User: The target is a DUF5064 domain-containing protein from Pseudomonas.

Target sequence: MFKPGHLHRTTPANMPHLPKFDIDVFYEVRRDAAEGMLMHFKVTGTIEGREFCEEFDMHRDTAFNFASLITKAVTKHGLSPNASPIMRGHAEYDAMFKDIREQLGAQPGEPVDFDHLDKDGL

Starting binder: LSEDQRWALYNRIQYMGKANLKDPKKQKEADSYRQQLIDAIKKGESLETLKSINQKYKDVIQN

Predicted starting complex, target first:
């Protein structure tokens, strides 16, 4: 289930061999005095009955790689990437991309800003 | 660039979408540079090459 700022995922009923998970992903724009505009993510819930909470920020220009960071977070807590990761389900995934683009105020086709890439891990 | 950074660039370009230009000739030209940038990322081209293609793209969409 998707709402602006919130993606909710649970183990599909038709795939009982997968780990049981119930995960919420929350995201919102934040502004940092040093880094400018960021997208803040909170990934929280249960995987095989164990609770977890992971939070991270992504720079405006790299936030569209959020699936990679969410996958890393849930893998750390026991949900293998091969076990049908929470980022499947293309309609809700596409809706999340559109909402993130809109919250960041980005225009379609906006050119790359390579200075922000240097800040995000170089 | 690291492989993770290349994937971040690719995802940004892909999900940022295409510019909406009124001139069909400029639209085709912009789309061509966008695709060239995607291809260069996949080929592992240098940051200098990526910046050059990106600048040509910017010149088209601003004019």
């Amino acid at each position: 289930m998707f709402k602006p700022g919130h993606l909710h995922r649970t183990t599909p009923a038709n795939m009982p061999h997968l780990p049981k998970f119930d995960i919420d992903v929350f995201y919102e724009v934040r502004r940092d005095a040093a880094e400018g505009m960021l997208m803040h993510f909170k990934v929280t819930g249960t995987i095989e009955g164990r609770e977890f909470c992971e939070e991270f920020d992504m720079h405006r220009d790299t936030a569209f790689n959020f699936a990679s960071l969410i996958t890393k977070a849930v893998t750390k807590h026991g949900l293998s990437p091969n076990a049908s990761p929470i980022m499947r389900g293309h309609a809700e995934y596409d809706a999340m991309f559109k909402d993130i683009r809109e919250q960041l105020g980005a225009q379609p086709g906006e050119p790359v800003d390579f200075d922000h890439l240097d800040k995000d891990g170089l | 660039l690291s492989e993770d950074q290349r994937w971040a660039l690719y995802n940004r370009i892909q999900y940022m979408g295409k510019a909406n230009l009124k001139d069909p000739k400029k639209q085709k030209e912009a789309d061509s540079y966008r695709q060239q940038l995607i291809d260069a990322i996949k080929k592992g081209e240098s940051l200098e090459t990526l910046k050059s293609i990106n600048q040509k793209y910017k010149d088209v969409i601003q004019n």

Reply: Every structure and binding effect described here is computed, not measured.

User: The first round changes Q to M at position 5 of the binder, where the glutamine in helix 1 rests against the target's L117 and L122. What would you expect?

Reply: Expect roughly unchanged binding. Methionine lies against the same leucines, while the binder's N54 loses its packing against target V112. The greasier side chain apparently adds little here, and the starting design remains the current lead.

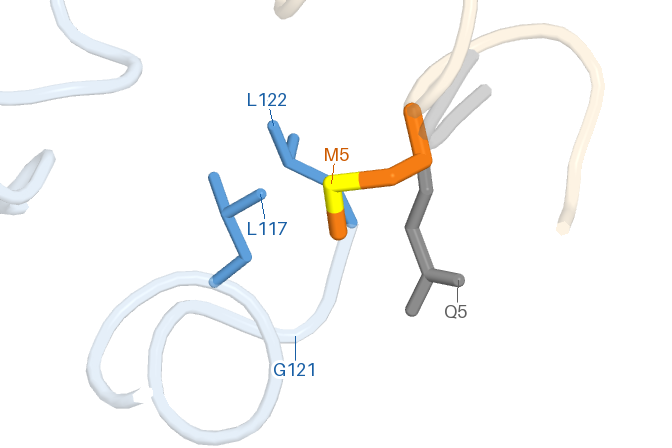
Q to M at position 5 beside L117, G121 and L122, with the old side chain gray, the new one orange and target residues blue. In every panel, a dashed line is a polar contact in that particular model; some don't hold up in repeat predictions, and the text doesn't count them.

User: In helix 3, K58 leans on the target's P111. Determine whether binding rises after K to P at position 58.

Reply: No, it is predicted to fall, so lysine stays. Proline makes no lasting contact with the target, and binder N54 again slips off target V112. Proline cannot donate a backbone hydrogen bond, so it probably disturbs the helix too.

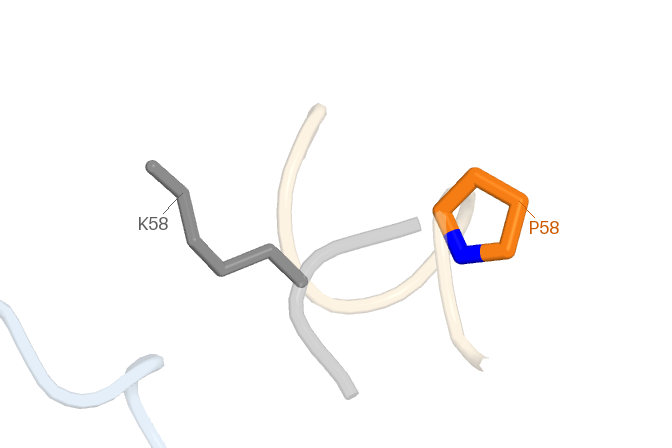
K to P at position 58, with the old binder superimposed on the new pose.

User: Binder I61 also sits against target P111. Will the target be bound less tightly after I to Q at position 61?

Reply: No, about equally tightly in the prediction. Glutamine gives up that contact and hydrogen bonds to the backbone of target G109, which looks like an even trade. The current lead keeps isoleucine.

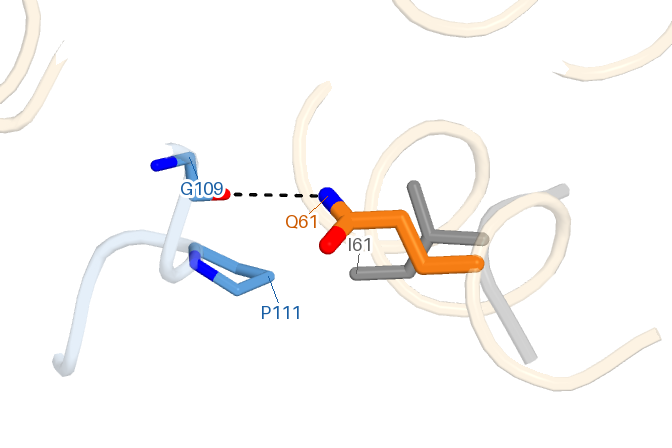
I to Q at position 61, with target G109 and P111.

User: N11, in helix 1, hydrogen bonds to the target's N65. What does N to K at position 11 do to affinity?

Reply: Nothing meaningful; predicted affinity holds steady, and the substitution is not kept. Lysine lies against target F97 instead. Next door, binder R12 shifts, losing its salt bridge to target E110 but escaping the like charge of target R60 and reaching V112. The gains and losses may cancel.

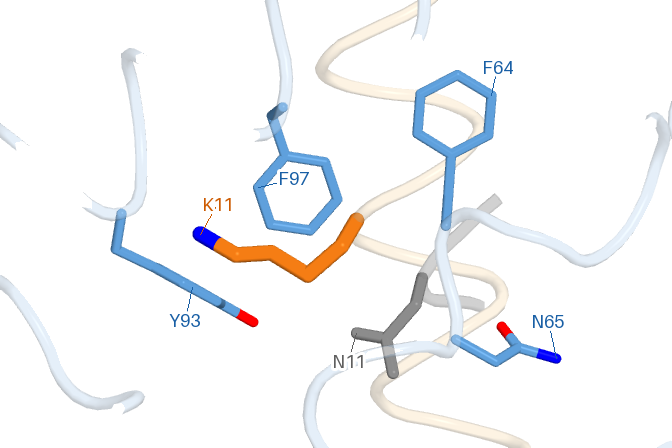
N to K at position 11, with target F64, N65, Y93 and F97.

User: L50, in helix 3, packs against target F114. Would L to I at position 50 bind better or worse than the current lead?

Reply: Neither; it is modelled as about the same, so leucine stays. Isoleucine still meets F114, and binder R12 picks up contact with target V112. The aromatic ring seems content with either hydrophobic shape.

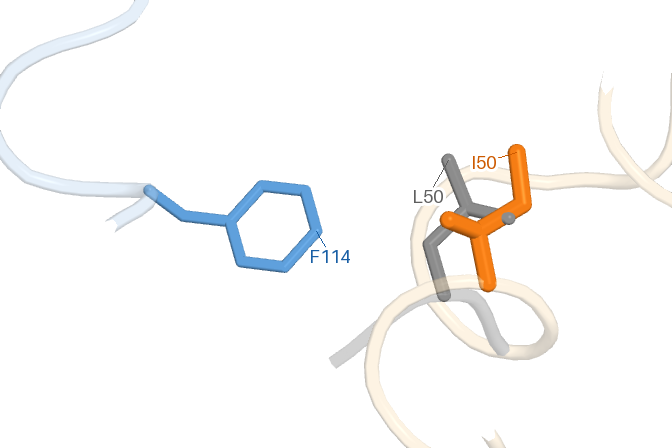
L to I at position 50, with target F114.

User: L37, in helix 2, only grazes target V112. Is L to W at position 37 enhancing, neutral or detrimental?

Reply: Detrimental, by the prediction, and it is dropped. Tryptophan reaches target V112 and F114, and binder R12 also meets V112. However, binder I13 loses V112 and binder M16 loses target E110. The large ring probably crowds out packing that helix 1 already supplies.

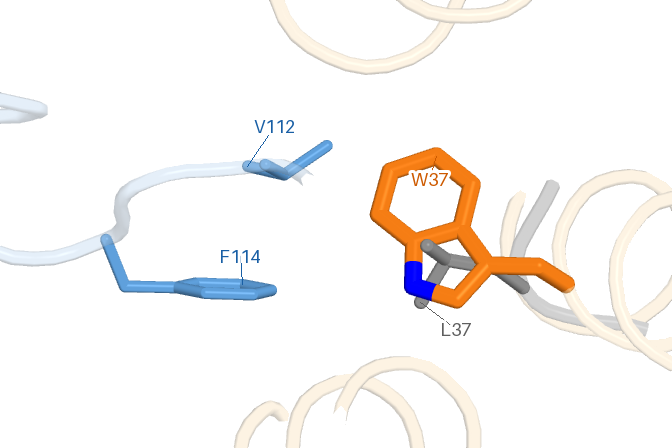
L to W at position 37, with target V112 and F114.

User: D4, in helix 1, forms a salt bridge with target K72, and K18, in the loop after that helix, brushes target P108 and G109. What would you expect from D to K at position 4 with K to Q at position 18?

Reply: Expect much the same binding. K4 loses the bridge and just skims target L122, Q18 remains as peripheral as the lysine, and binder A8 gains contact with L122. The salt bridge looks dispensable, though the paired substitutions could mask each other. Neither is kept.

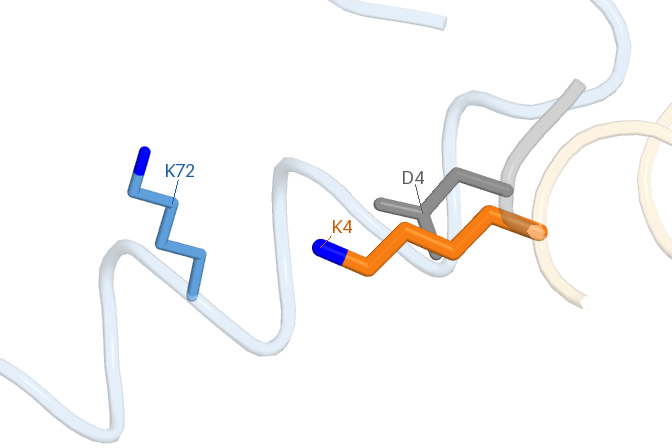
D to K at position 4, with target K72.

User: N54, in helix 3, hydrogen bonds to the backbone of target V112 and nestles against V112 and F114. Does binding rise after N to Y at position 54?

Reply: No, predicted binding falls, and asparagine stays. The variant has no reliable pose, so its contacts cannot be read. Plausibly, a bulky ring does not fit where a small amide reaches the target's backbone.

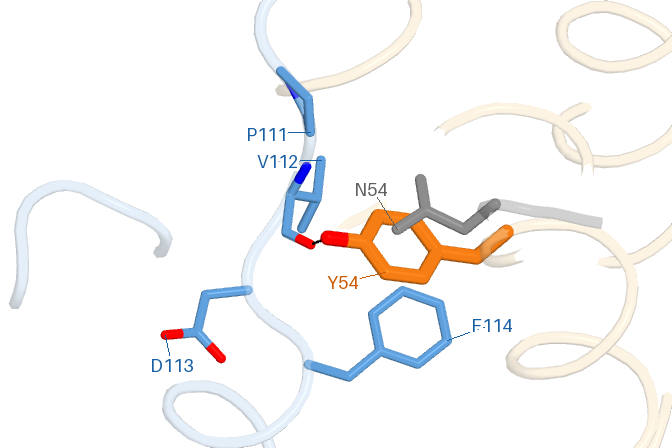
N to Y at position 54, with target P111, V112, D113 and F114.

User: Back to binder N11, bonded to target N65, and K58, resting on target P111. Is the target bound less tightly after N to S at position 11 plus K to H at position 58?

Reply: No, the computed binding is about equal, and neither is adopted. Serine loses the hydrogen bond and hardly reaches target F64 and N65. Histidine keeps the P111 contact, and binder R12 gains target V112. Together with the lysine variant at position 11, this suggests the bond to N65 is optional.

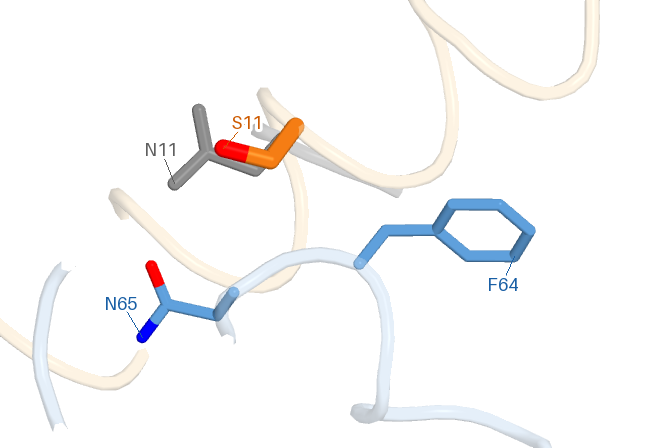
N to S at position 11, with target F64 and N65.

User: What does L to F at position 50, where leucine meets target F114, do to affinity?

Reply: Predicted affinity holds steady, so the current lead stands. Phenylalanine also packs against F114. Binder R12 moves away from target R60 and onto V112, while binder N54 loses its packing there. Position 50 seems to accept a range of hydrophobic side chains.

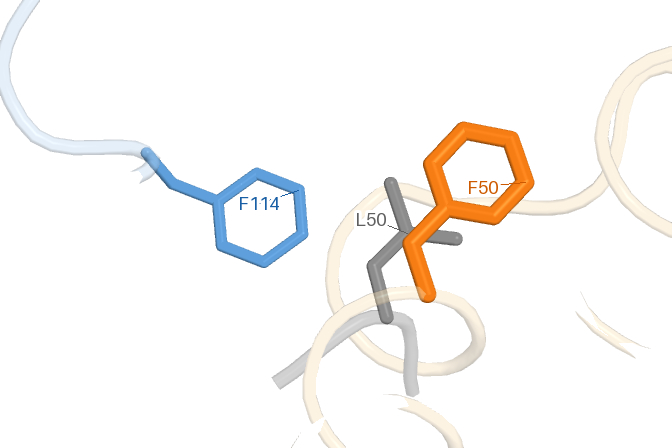
L to F at position 50, with target F114.

User: Y57, in helix 3, lies on target G109 and P111 and hydrogen bonds to the G109 backbone. Would Y to R at position 57 bind better or worse?

Reply: Worse than the current lead, as modelled, so it is discarded. Arginine keeps a bond to G109 but loses the ring's packing. Binder G17 also loses its backbone bond to G109, and binder N54 and I61 come off target V112 and P111, respectively. The flat ring probably helps seat this whole target loop.

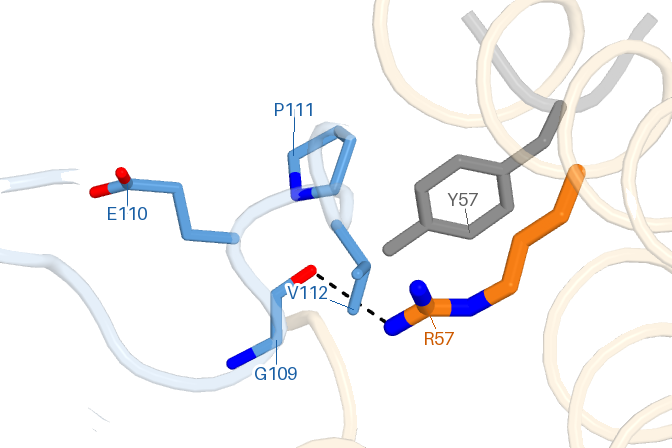
Y to R at position 57, with target G109, E110, P111 and V112.

User: R12, in helix 1, forms salt bridges with target D61 and E110, packs against D61 and F64, and bonds to the backbone of E110 and P111. It also sits near target R60. How would you classify R to Q at position 12?

Reply: Enhancing, in the prediction, and this becomes the current lead. Glutamine hydrogen bonds to the backbone of target D61 and D113 and packs against both, as well as V112. Binder L37 now settles on V112 too. A shorter, neutral side chain probably fits better despite the lost salt bridges. Relief from R60 is unlikely to be the whole reason, since earlier variants eased that without benefit.

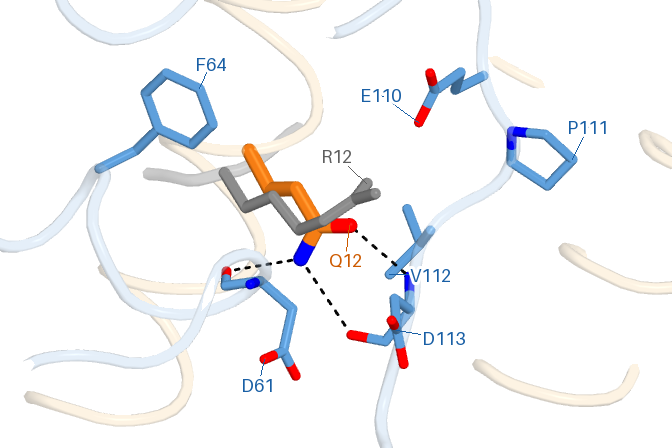
R to Q at position 12, with target D61, F64, E110, P111, V112 and D113.

User: A8, in helix 1, touches target N65, and Q12 now bonds to target D61 and D113. What would you expect from A to R at position 8 with Q to L at position 12?

Reply: Expect little change in binding, so neither carries forward. R8 makes a backbone hydrogen bond with target N65 and packs against N65 and L122, but approaches the positive K72. L12 trades the hydrogen bonds for packing against target T62, F64, N65 and V112, and neighboring binder contacts rearrange. Position 12 may simply suit an uncharged side chain of moderate size, although leucine is not seen alone.

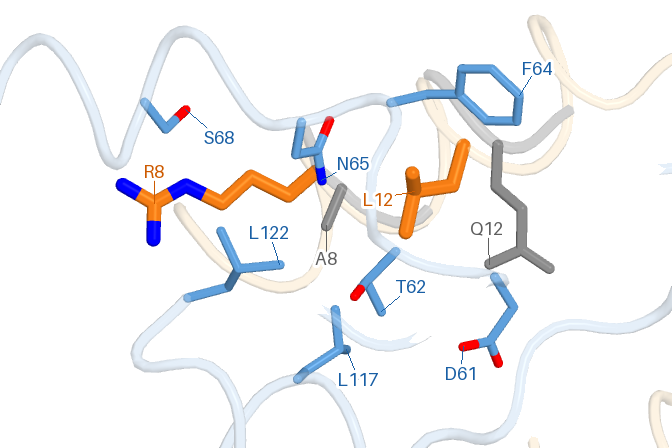
A to R at position 8 and Q to L at position 12, with target D61, T62, F64, N65, S68, L117 and L122.

User: W7, in helix 1, scarcely reaches target N65, while L47, in helix 3, packs against target F114. Determine whether binding rises after W to R at position 7 and L to I at position 47.

Reply: Yes, it is predicted to rise, and both substitutions enter the current lead. R7 is still marginal at N65, and I47 still meets F114. The contacts do not explain the gain, and neither substitution can be credited alone.

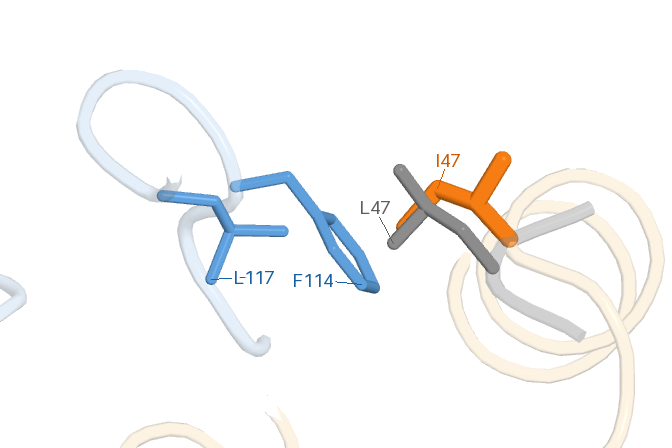
L to I at position 47, with target F114 and L117.

User: Binder Y57 still covers target G109 and P111 and bonds to the G109 backbone. Will the target be bound less tightly after Y to F at position 57?

Reply: Yes, less tightly in the model, so tyrosine stays. Phenylalanine preserves the packing but lacks the hydroxyl for the hydrogen bond, and binder I61 loses P111. Arginine kept the bond without the ring and also fared worse, so this site appears to need both.

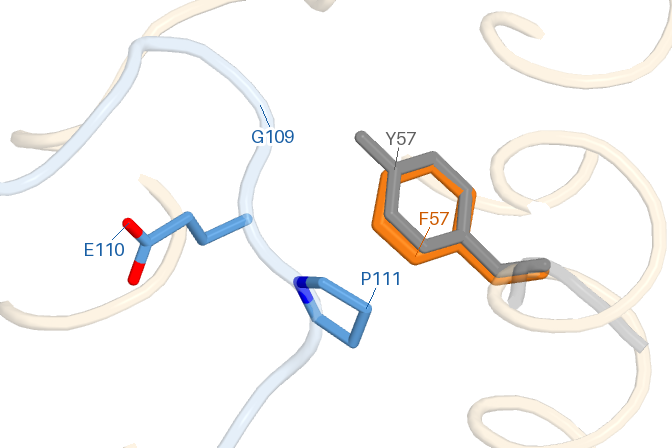
Y to F at position 57, with target G109, E110 and P111.

User: L9, in helix 1, packs against target F114 and L117, and G17, just past that helix, bonds backbone to backbone with target G109. What do L to H at position 9 and G to L at position 17 do to affinity?

Reply: They lower predicted affinity sharply and are dropped. No dependable pose emerges. Histidine may be too polar for that hydrophobic patch, or leucine may obstruct a turn that needs glycine; the pair cannot be separated.

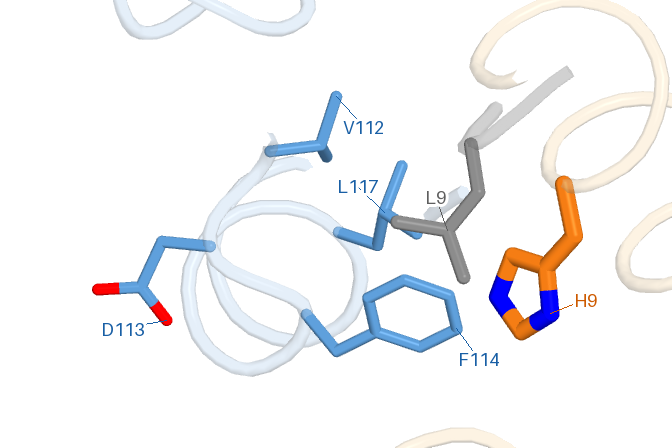
L to H at position 9, with target V112, D113, F114 and L117.

User: M16, at the end of helix 1, touches target F64, R101, A106 and E110, and its backbone bonds to that of G109. Would M to V at position 16 bind better or worse?

Reply: Better, by the prediction, making this the current lead. Valine keeps F64, E110 and the backbone bond, gives up R101 and A106, and packs against G109. A compact, less flexible side chain may let the target loop sit more snugly.

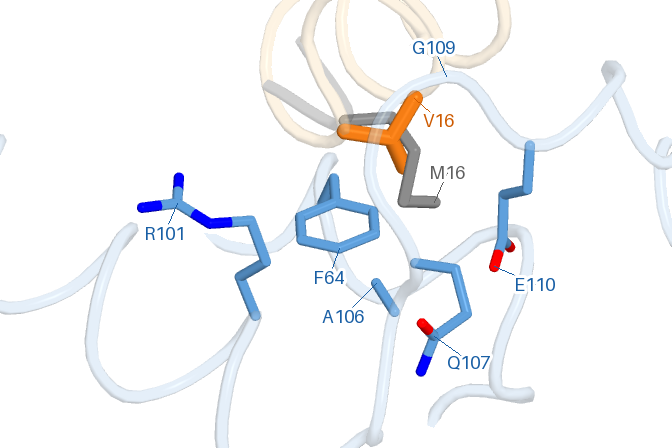
M to V at position 16, with target F64, R101, A106, Q107, G109 and E110.

User: A19, in the binder's loop, skims target P108 and G109, while V60, in helix 3, has no persistent target contact. Classify A to P at position 19 with V to A at position 60.

Reply: Neutral, as computed, so neither is kept. Proline rests against G109, and A60 stays clear of the target. Both positions seem peripheral.

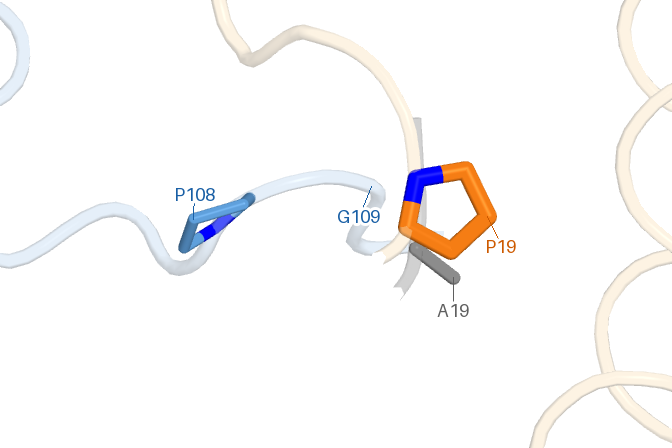
A to P at position 19, with target P108 and G109.

User: Which design is best overall, and what does this target want?

Reply: The best carries W to R at position 7, R to Q at position 12, M to V at position 16 and L to I at position 47. It is predicted to bind far better than the start, with a confidently modelled interface.

Final binder: LSEDQRRALYNQIQYVGKANLKDPKKQKEADSYRQQLIDAIKKGESIETLKSINQKYKDVIQN

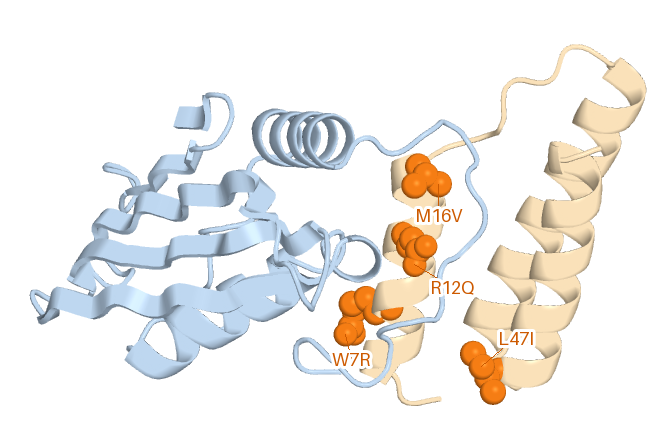
The final complex, with the target pale blue, the binder pale orange and side chains that differ from the start as orange spheres.

The predictions favor gripping the target's loop from G109 to F114 with helices 1 and 3. Backbone hydrogen bonds anchor it: binder V16, G17, K18 and Y57 reach G109, N54 reaches V112, and Q12 reaches D113 as well as D61. Position 57 favors tyrosine's ring and hydroxyl together, 54 a small amide, 12 a moderate uncharged side chain, and 16 a compact hydrophobic one.

Around those bonds, the models favor hydrophobic packing, with binder L9, I47 and L50 on target F114, I13 and L37 on V112, and Y15 on F64 and F97. Binder positions 5, 11, 50 and 61 look tolerant, and the starting salt bridges appear unnecessary.

The predictions argue against bulky rings at 37 or 54, proline at 58, arginine or phenylalanine at 57, and histidine at 9 combined with leucine at 17.